# Side-chain replacements in a minibinder against thioredoxin-dependent peroxiredoxin

The binder covered a surface of thioredoxin-dependent peroxiredoxin made up of a loop running into a helix, the face of another helix, and a pair of strands bearing aromatic and basic side chains.

Target sequence: MINSSEELEVGQEAPDFTLTDATGATRTLSELRGTPAIVYFYPAAFTPGCTTEACDFRDNLGAFQSAGYVVLGISPDPASRLAEFADAEQLSFPLLSDEDAATAKAWGAWGQKTVNGRTFDGVIRSTIVVDAEGVVSAVEYNVDPNGHVARLREALAVGSGGSE

Starting binder, 89 residues: ESVEELLARAKERAIDYFAKFVKRVLKNPDVYRKEAGSFPAIVESIAKDELKEFRENGGKSDGLSDEEILEKLKRVVEEVKQDFLKEFN

Predicted structure:
């Protein structure tokens, strides 16, 4: 079933969520008040682009944390698959399971794509930054995973002497 | 059947295959991890099946060897695969 979702706008309150992370614990966005968050959406764990993006966030996590950010990754994968993904790729930031895609839809990270005349719906690779008050401060939809984290660091003015 | 017509038929078969594969991945993302290692064999199998059918139907090779035609077929199927899997690359 295809559902159109509206992109979030800078200045709006981010829709709240409570999702299960890879360890089985629950994570609620509104509990992060006081800490800005980088929330990114990706289609499927273990696929090449999603792996590249997750590993780039891993490699730059120290820089983002030093700038005060928490990084959260959200996908439709079940929590057990996210646990395997985190273990295989040594990911130390939370991966959140959105199996019904309700959060992706609420955040505008869900939509329709056409390839060679065939149509599919699914997660749109997206990154949304939420400030310490829970307000959307940056949005990027239809993200190219290659080079994305470096561009995000530049856009957020996150330290230039970071990781490799 | 010409080589050009063969390549078009192979393209349509590849589209059908990889569209179904993407639908399966969207229903169960673990399918990608479990089956992606088989992509080289799938590309070769589609290409070989199409070449076999081409020969059985009296296809006109236009001076190309079977190996040359097979490589053209593999290239077409590979391009279709890449188009469908961009979301995951």
């Amino acid at each position: 079933m295809i559902n159109s979702s509206e992109e979030l706008e800078v200045g709006q309150e981010a829709p709240d969520f409570t999702l299960t992370d890879a360890t089985g614990a629950t994570r609620t966005l509104s509990e992060l008040r006081g800490t800005p968050a980088i929330v990114y959406f990706y289609p499927a764990a273990f696929t090449p682009g999603c792996t590249t993006e997750a590993c780039d966030f891993r490699d730059n996590l120290g820089a983002f944390q030093s700038a005060g950010y928490v990084v959260l990754g959200i996908s439709p994968d079940p929590a057990s698959r996210l646990a395997e993904f985190a273990d295989a790729e040594q990911l130390s930031f939370p991966l959140l399971s959105d199996e019904d895609a309700a959060t992706a839809k609420a955040w505008g990270a869900w939509g329709q794509k056409t390839v060679n005349g065939r149509t599919f719906d699914g997660v749109i690779r997206s990154t949304i930054v939420v400030d310490a008050e829970g307000v959307v401060s940056a949005v990027e939809y239809n993200v190219d995973p290659n080079g994305h984290v470096a561009r995000l660091r530049e856009a957020l003015a996150v330290g230039s002497g970071g990781s490799e | 059947e010409s080589v050009e017509e063969l390549l078009a038929r192979a393209k349509e078969r590849a589209i059908d295959y990889f569209a179904k594969f993407v639908k399966r991945v969207l229903k169960n993302p673990d399918v990608y991890r479990k089956e992606a290692g088989s992509f080289p064999a799938i590309v070769e199998s589609i290409a070989k099946d199409e070449l076999k059918e081409f020969r059985e139907n009296g296809g006109k090779s236009d001076g190309l060897s079977d190996e040359e035609i097979l490589e053209k077929l593999k290239r077409v199927v590979e391009e279709v695969k890449q188009d469908f899997l961009k979301e995951f690359n």

All structures and binding effects described here were predicted, not measured. Each design was made from, and compared with, the best one so far, called the parent. Residues belong to the binder unless assigned to the target.

## D83I and E87M

In helix 3, D83 hydrogen-bonded to target N116, while E87 formed a salt bridge with target K113 and a backbone hydrogen bond to target R125. Per the model, binding moved downward after D83I and E87M. M87 lay against target F120, but I83 only grazed the surface. The new hydrophobic contact apparently did not repay the lost polar bonds.

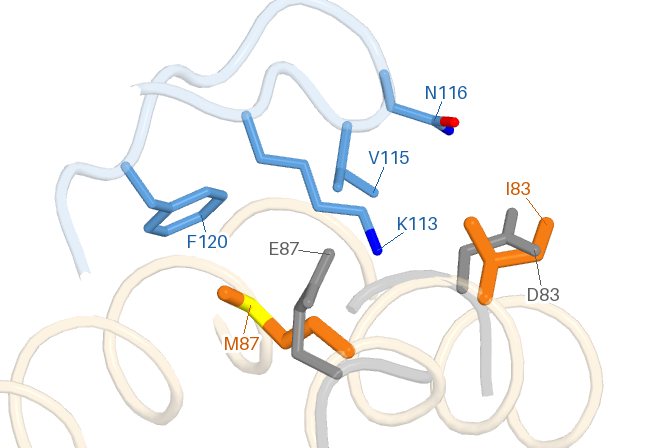
E87M and D83I beside target K113, V115, N116 and F120, with old side chains gray, new ones orange and target residues blue. The close-ups each come from a single predicted structure, whose polar contacts are dashed; only those that persist from model to model count as bonds in the text.

## N28D and P29G

Loop residue N28 had no steady target contact, and P29, opening helix 2, rested on target A44. Relative to the parent, N28D with P29G was predicted to bind better, and both were carried forward. D28 formed a salt bridge with target R81, despite lying near the like-charged target D77. Glycine may have given the turn room to settle, though the two contributions were not separated.

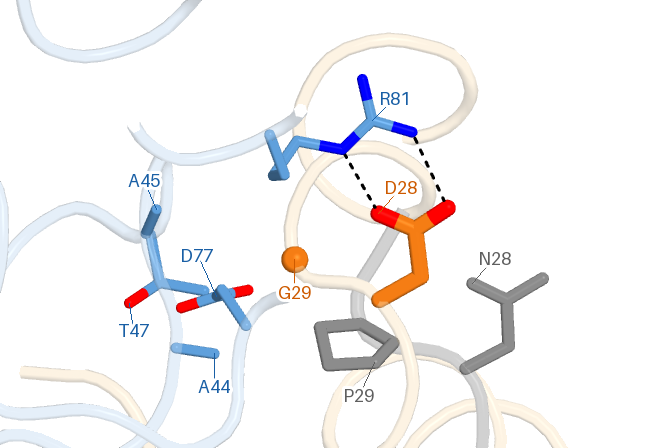
P29G and N28D with target A44, A45, T47, D77 and R81.

## I15H and G29V

I15 in helix 1 lay against target N116 and R118, and G29 skimmed target A44 to T47 and D77. Benchmarked against the parent, the I15H and G29V variant ranked far lower for predicted binding. It could not be placed reliably. A branched side chain may have crowded the turn, or histidine may have suited its contacts poorly.

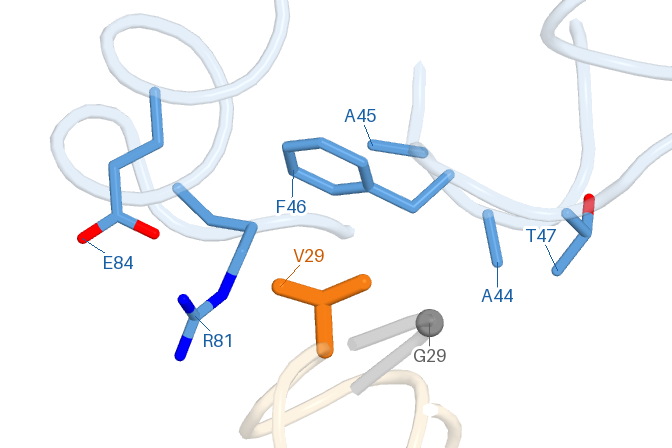
G29V with target A44, A45, F46, T47 and R81.

## G29I and Y32T

G29 sat close to the same target loop, and Y32 in helix 2 leaned on target T47 and P48. The model suggested that G29I with Y32T left affinity far lower than before. Again no dependable binding arrangement emerged. Crowding at position 29 would fit both branched replacements, but removing the aromatic ring could also have been responsible.

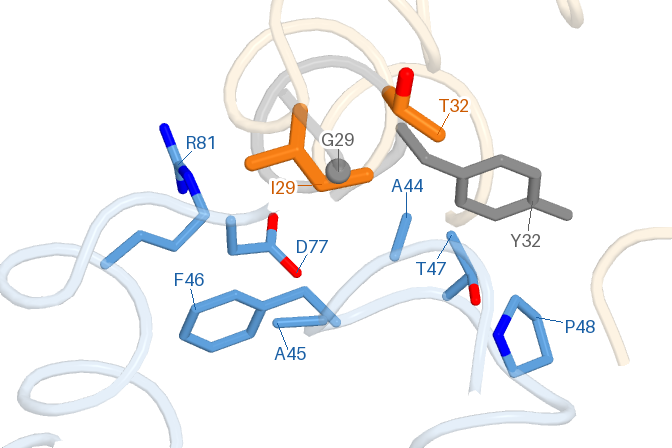
G29I and Y32T with target A44, F46, T47, P48 and D77.

## D62E and N89Q

Loop residue D62 made no lasting target contact, and the terminal N89 brushed target G49 and P145. Together, D62E and N89Q were predicted to improve binding, and this design became the parent. E62 still had no stable partner, Q89 lightly met target P48, G49 and N146, and E87 now rested against target K113. These modest shifts did not clearly explain the gain.

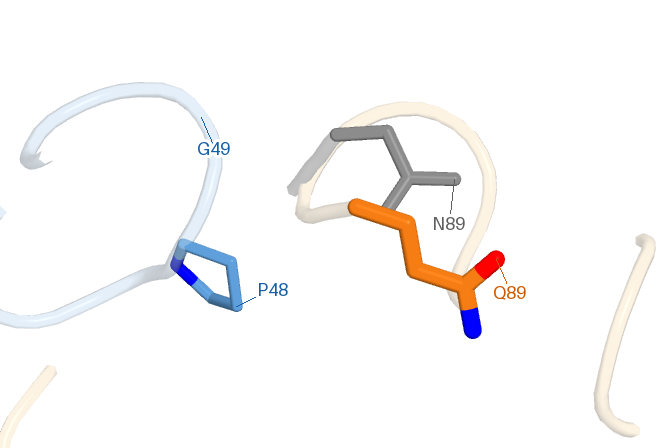
N89Q with target P48 and G49.

## D28E

D28 lay against target R81 and formed a salt bridge with it. Per the model, binding declined after D28E, and the parent was retained. Glutamate kept the contact but lost the bridge. Its extra methylene probably misplaced the carboxylate, suggesting that reach mattered as well as charge.

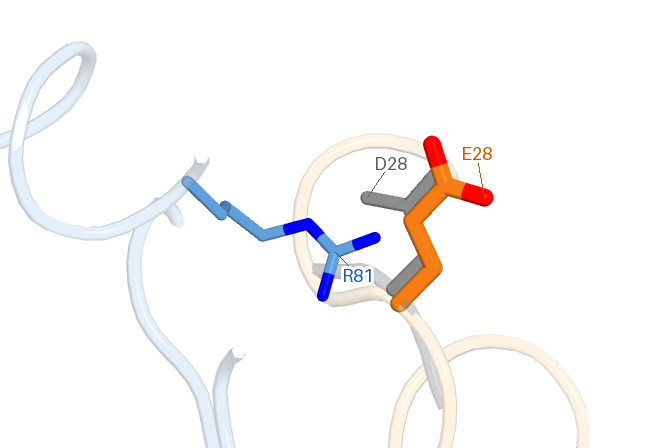
D28E with target R81.

## L26R

L26, late in helix 1, rested on target F120. Relative to the parent, L26R was expected to bind worse. Arginine hydrogen-bonded to the backbone of target D121 and met target G122, but gave up the ring contact and approached the positive target K113. Leucine seemed a better match for the aromatic surface.

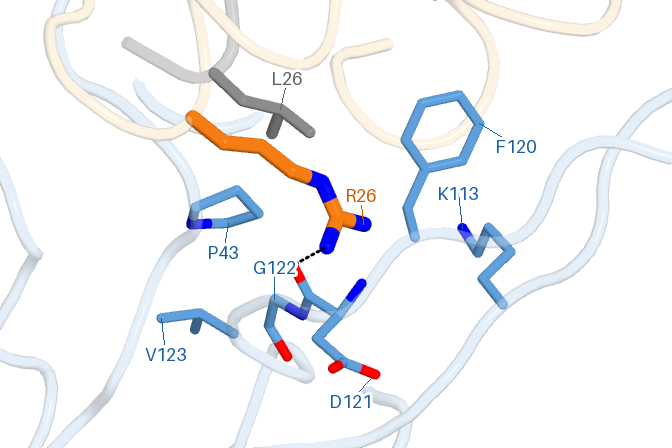
L26R with target K113, F120, D121 and G122.

## K11Y and D28W

K11 in helix 1 only grazed target N116, while D28 paired with target R81. Benchmarked against the parent, the K11Y and D28W variant ranked far lower for predicted binding. Its position on the target was uncertain. Trading the salt bridge for a bulky indole was a plausible cause, although the tyrosine may have contributed.

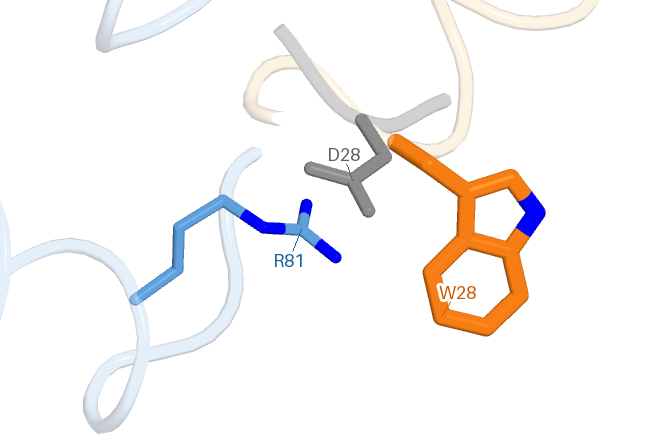
D28W with target R81.

## F84T

F84 in helix 3 nestled among target V115, N116, R118 and F120. The model suggested that F84T left affinity far below the parent's. Threonine scarcely reached these residues, L26 lost target F120, and D83 lost its hydrogen bond to target N116. The large ring probably both filled this site and held its neighbours in position.

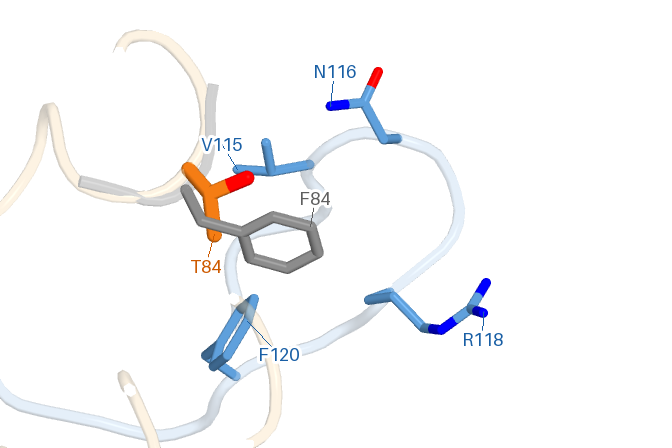
F84T with target V115, N116, R118 and F120.

## R33E

R33 in helix 2 lay against target F46. Reversing its charge with R33E was predicted to impair binding severely. Glutamate hardly reached the ring, and D30 now sat near the like-charged target E84. Arginine's long, positive side chain likely suited an aromatic patch bordered by acidic residues.

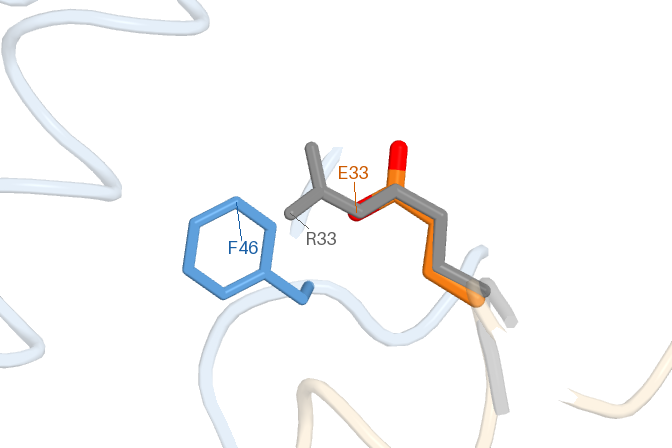
R33E with target F46.

## L26F

L26 made a hydrophobic contact with target F120. Per the model, binding fell after L26F. Phenylalanine kept that contact and added target P43 and G122, but D28 no longer lay against target R81, which gained a salt bridge from D30. The larger ring may have displaced the adjoining turn, offsetting its wider contact.

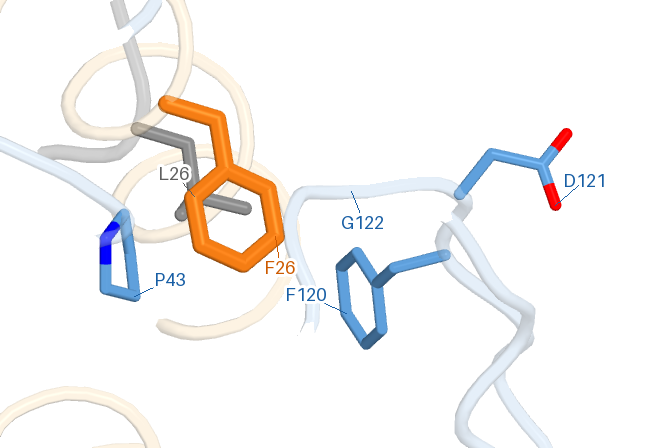
L26F with target P43, F120, D121 and G122.

## A19W and D28T

A19 in helix 1 fitted against target R118 and F120, and D28 bridged to target R81. Relative to the parent, A19W with D28T was predicted to bind much worse. W19 met only target R118, both K23 and F84 lost target F120, and T28 made no salt bridge. Tryptophan may have wedged the surfaces apart, but its effect was confounded with the lost charge.

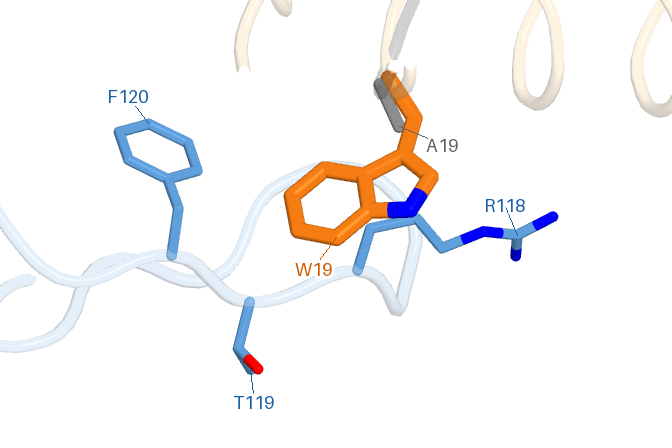
A19W with target R118, T119 and F120.

## D30S

D30 in helix 2 made only glancing contact with target A45 and F46. Benchmarked against the parent, the D30S variant ranked higher for predicted binding and was carried forward. Serine settled against target F46, while R33 gained hydrogen bonds to that residue's backbone and to target T51, plus a salt bridge with target E89. A small, neutral neighbour apparently freed the arginine to reach these partners.

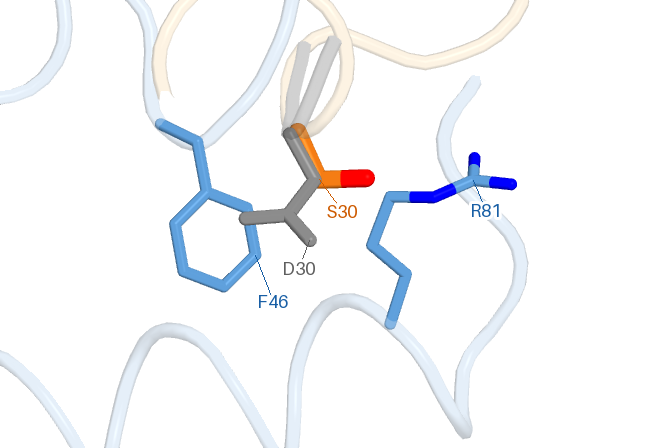
D30S with target F46 and R81.

## Q89L

The terminal Q89 brushed target G49, P145 and N146. The model suggested that Q89L left affinity lower than before. Leucine lay against target T47 and P48 and made a backbone hydrogen bond with target G49, but R33 lost its new hydrogen bonds and salt bridge. That distant loss probably outweighed the local gain.

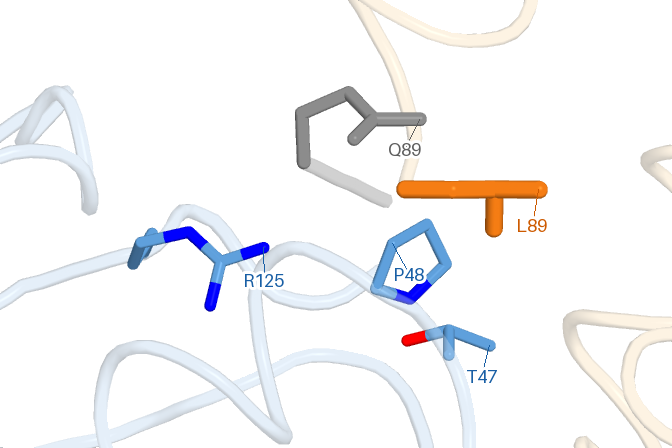
Q89L with target T47, P48 and R125, the old binder superposed on the new pose.

## Y32N

The ring of Y32 rested on target P48. Y32N was predicted to weaken binding sharply, and yielded no trustworthy placement. Aromatic rings stack well against proline, so a small polar side chain probably removed an important support, as threonine may have done earlier.

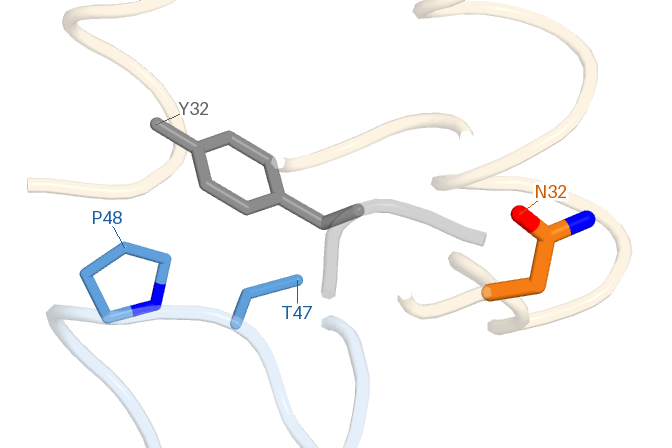
Y32N with target T47 and P48, the variant superposed on the earlier design's pose.

## D28A

D28 still held its salt bridge with target R81. Per the model, binding dropped after D28A. Alanine made only faint contact with the arginine. Taken with D28E, this suggested that the short carboxylate itself was valuable.

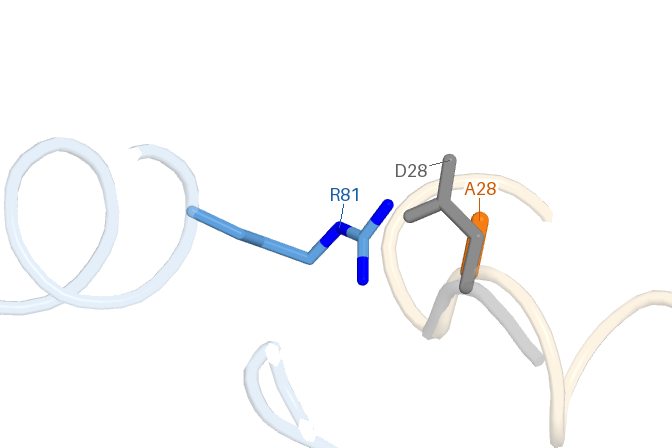
D28A with target R81.

## D16W and Y32F

D16 in helix 1 formed a salt bridge with target R118, and Y32 leaned on target P48. Relative to the parent, D16W with Y32F was expected to bind worse. F32 preserved the ring contact and added target T47, whereas W16 scarcely met target R118, which also lost its bridge from E12. The missing charge pairs were the likelier cause, though the tyrosine hydroxyl was never tested alone.

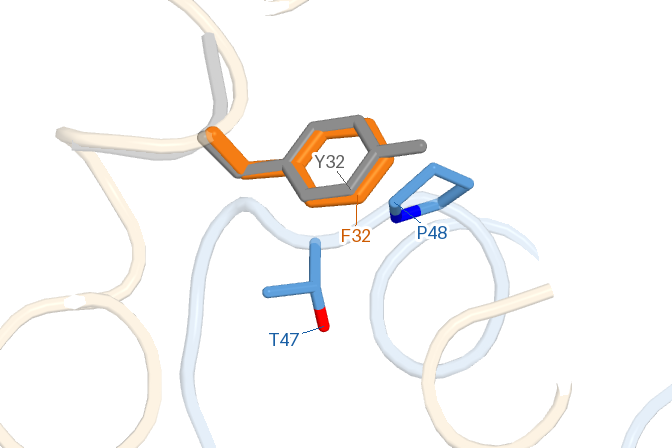
Y32F with target T47 and P48.

## What the target asked of a binder

The best design overall carried N28D, P29G, D30S, D62E and N89Q. It had a confidently modelled interface and was predicted to bind far better than the starting sequence.

Final binder: ESVEELLARAKERAIDYFAKFVKRVLKDGSVYRKEAGSFPAIVESIAKDELKEFRENGGKSEGLSDEEILEKLKRVVEEVKQDFLKEFQ

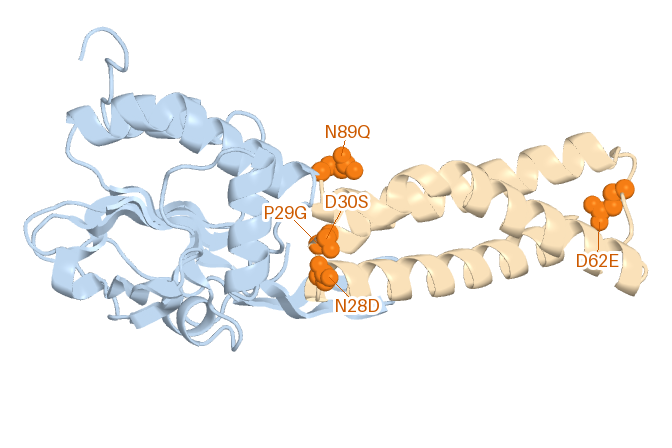
The final complex, with the target pale blue, the binder pale orange and side chains that differ from the start as orange spheres.

On the target's strands, the predictions favored a large aromatic F84 and a compact hydrophobic surface of A19, V22 and L26 around target F120. Polar partners bordered this patch: E12 and D16 for target R118, D83 for target N116, and E87 for target K113.

Along the target's loop and helices, they favored an aromatic ring at position 32 against target P48, with F88 beside target T47. Aspartate at 28 suited target R81, and arginine at 33 linked target F46, T51 and E89, helped by a small, neutral residue at 30.

The predictions argued against shrinking the rings at 32 and 84, reversing the charge at 33, lengthening or neutralizing D28, and putting arginine or phenylalanine at 26. Bulk at 19, branching at 29 and removal of the bordering acids also looked unfavorable, though only in paired replacements. Added local contact, as with L26F and Q89L, was not favored when it came with losses elsewhere in the interface.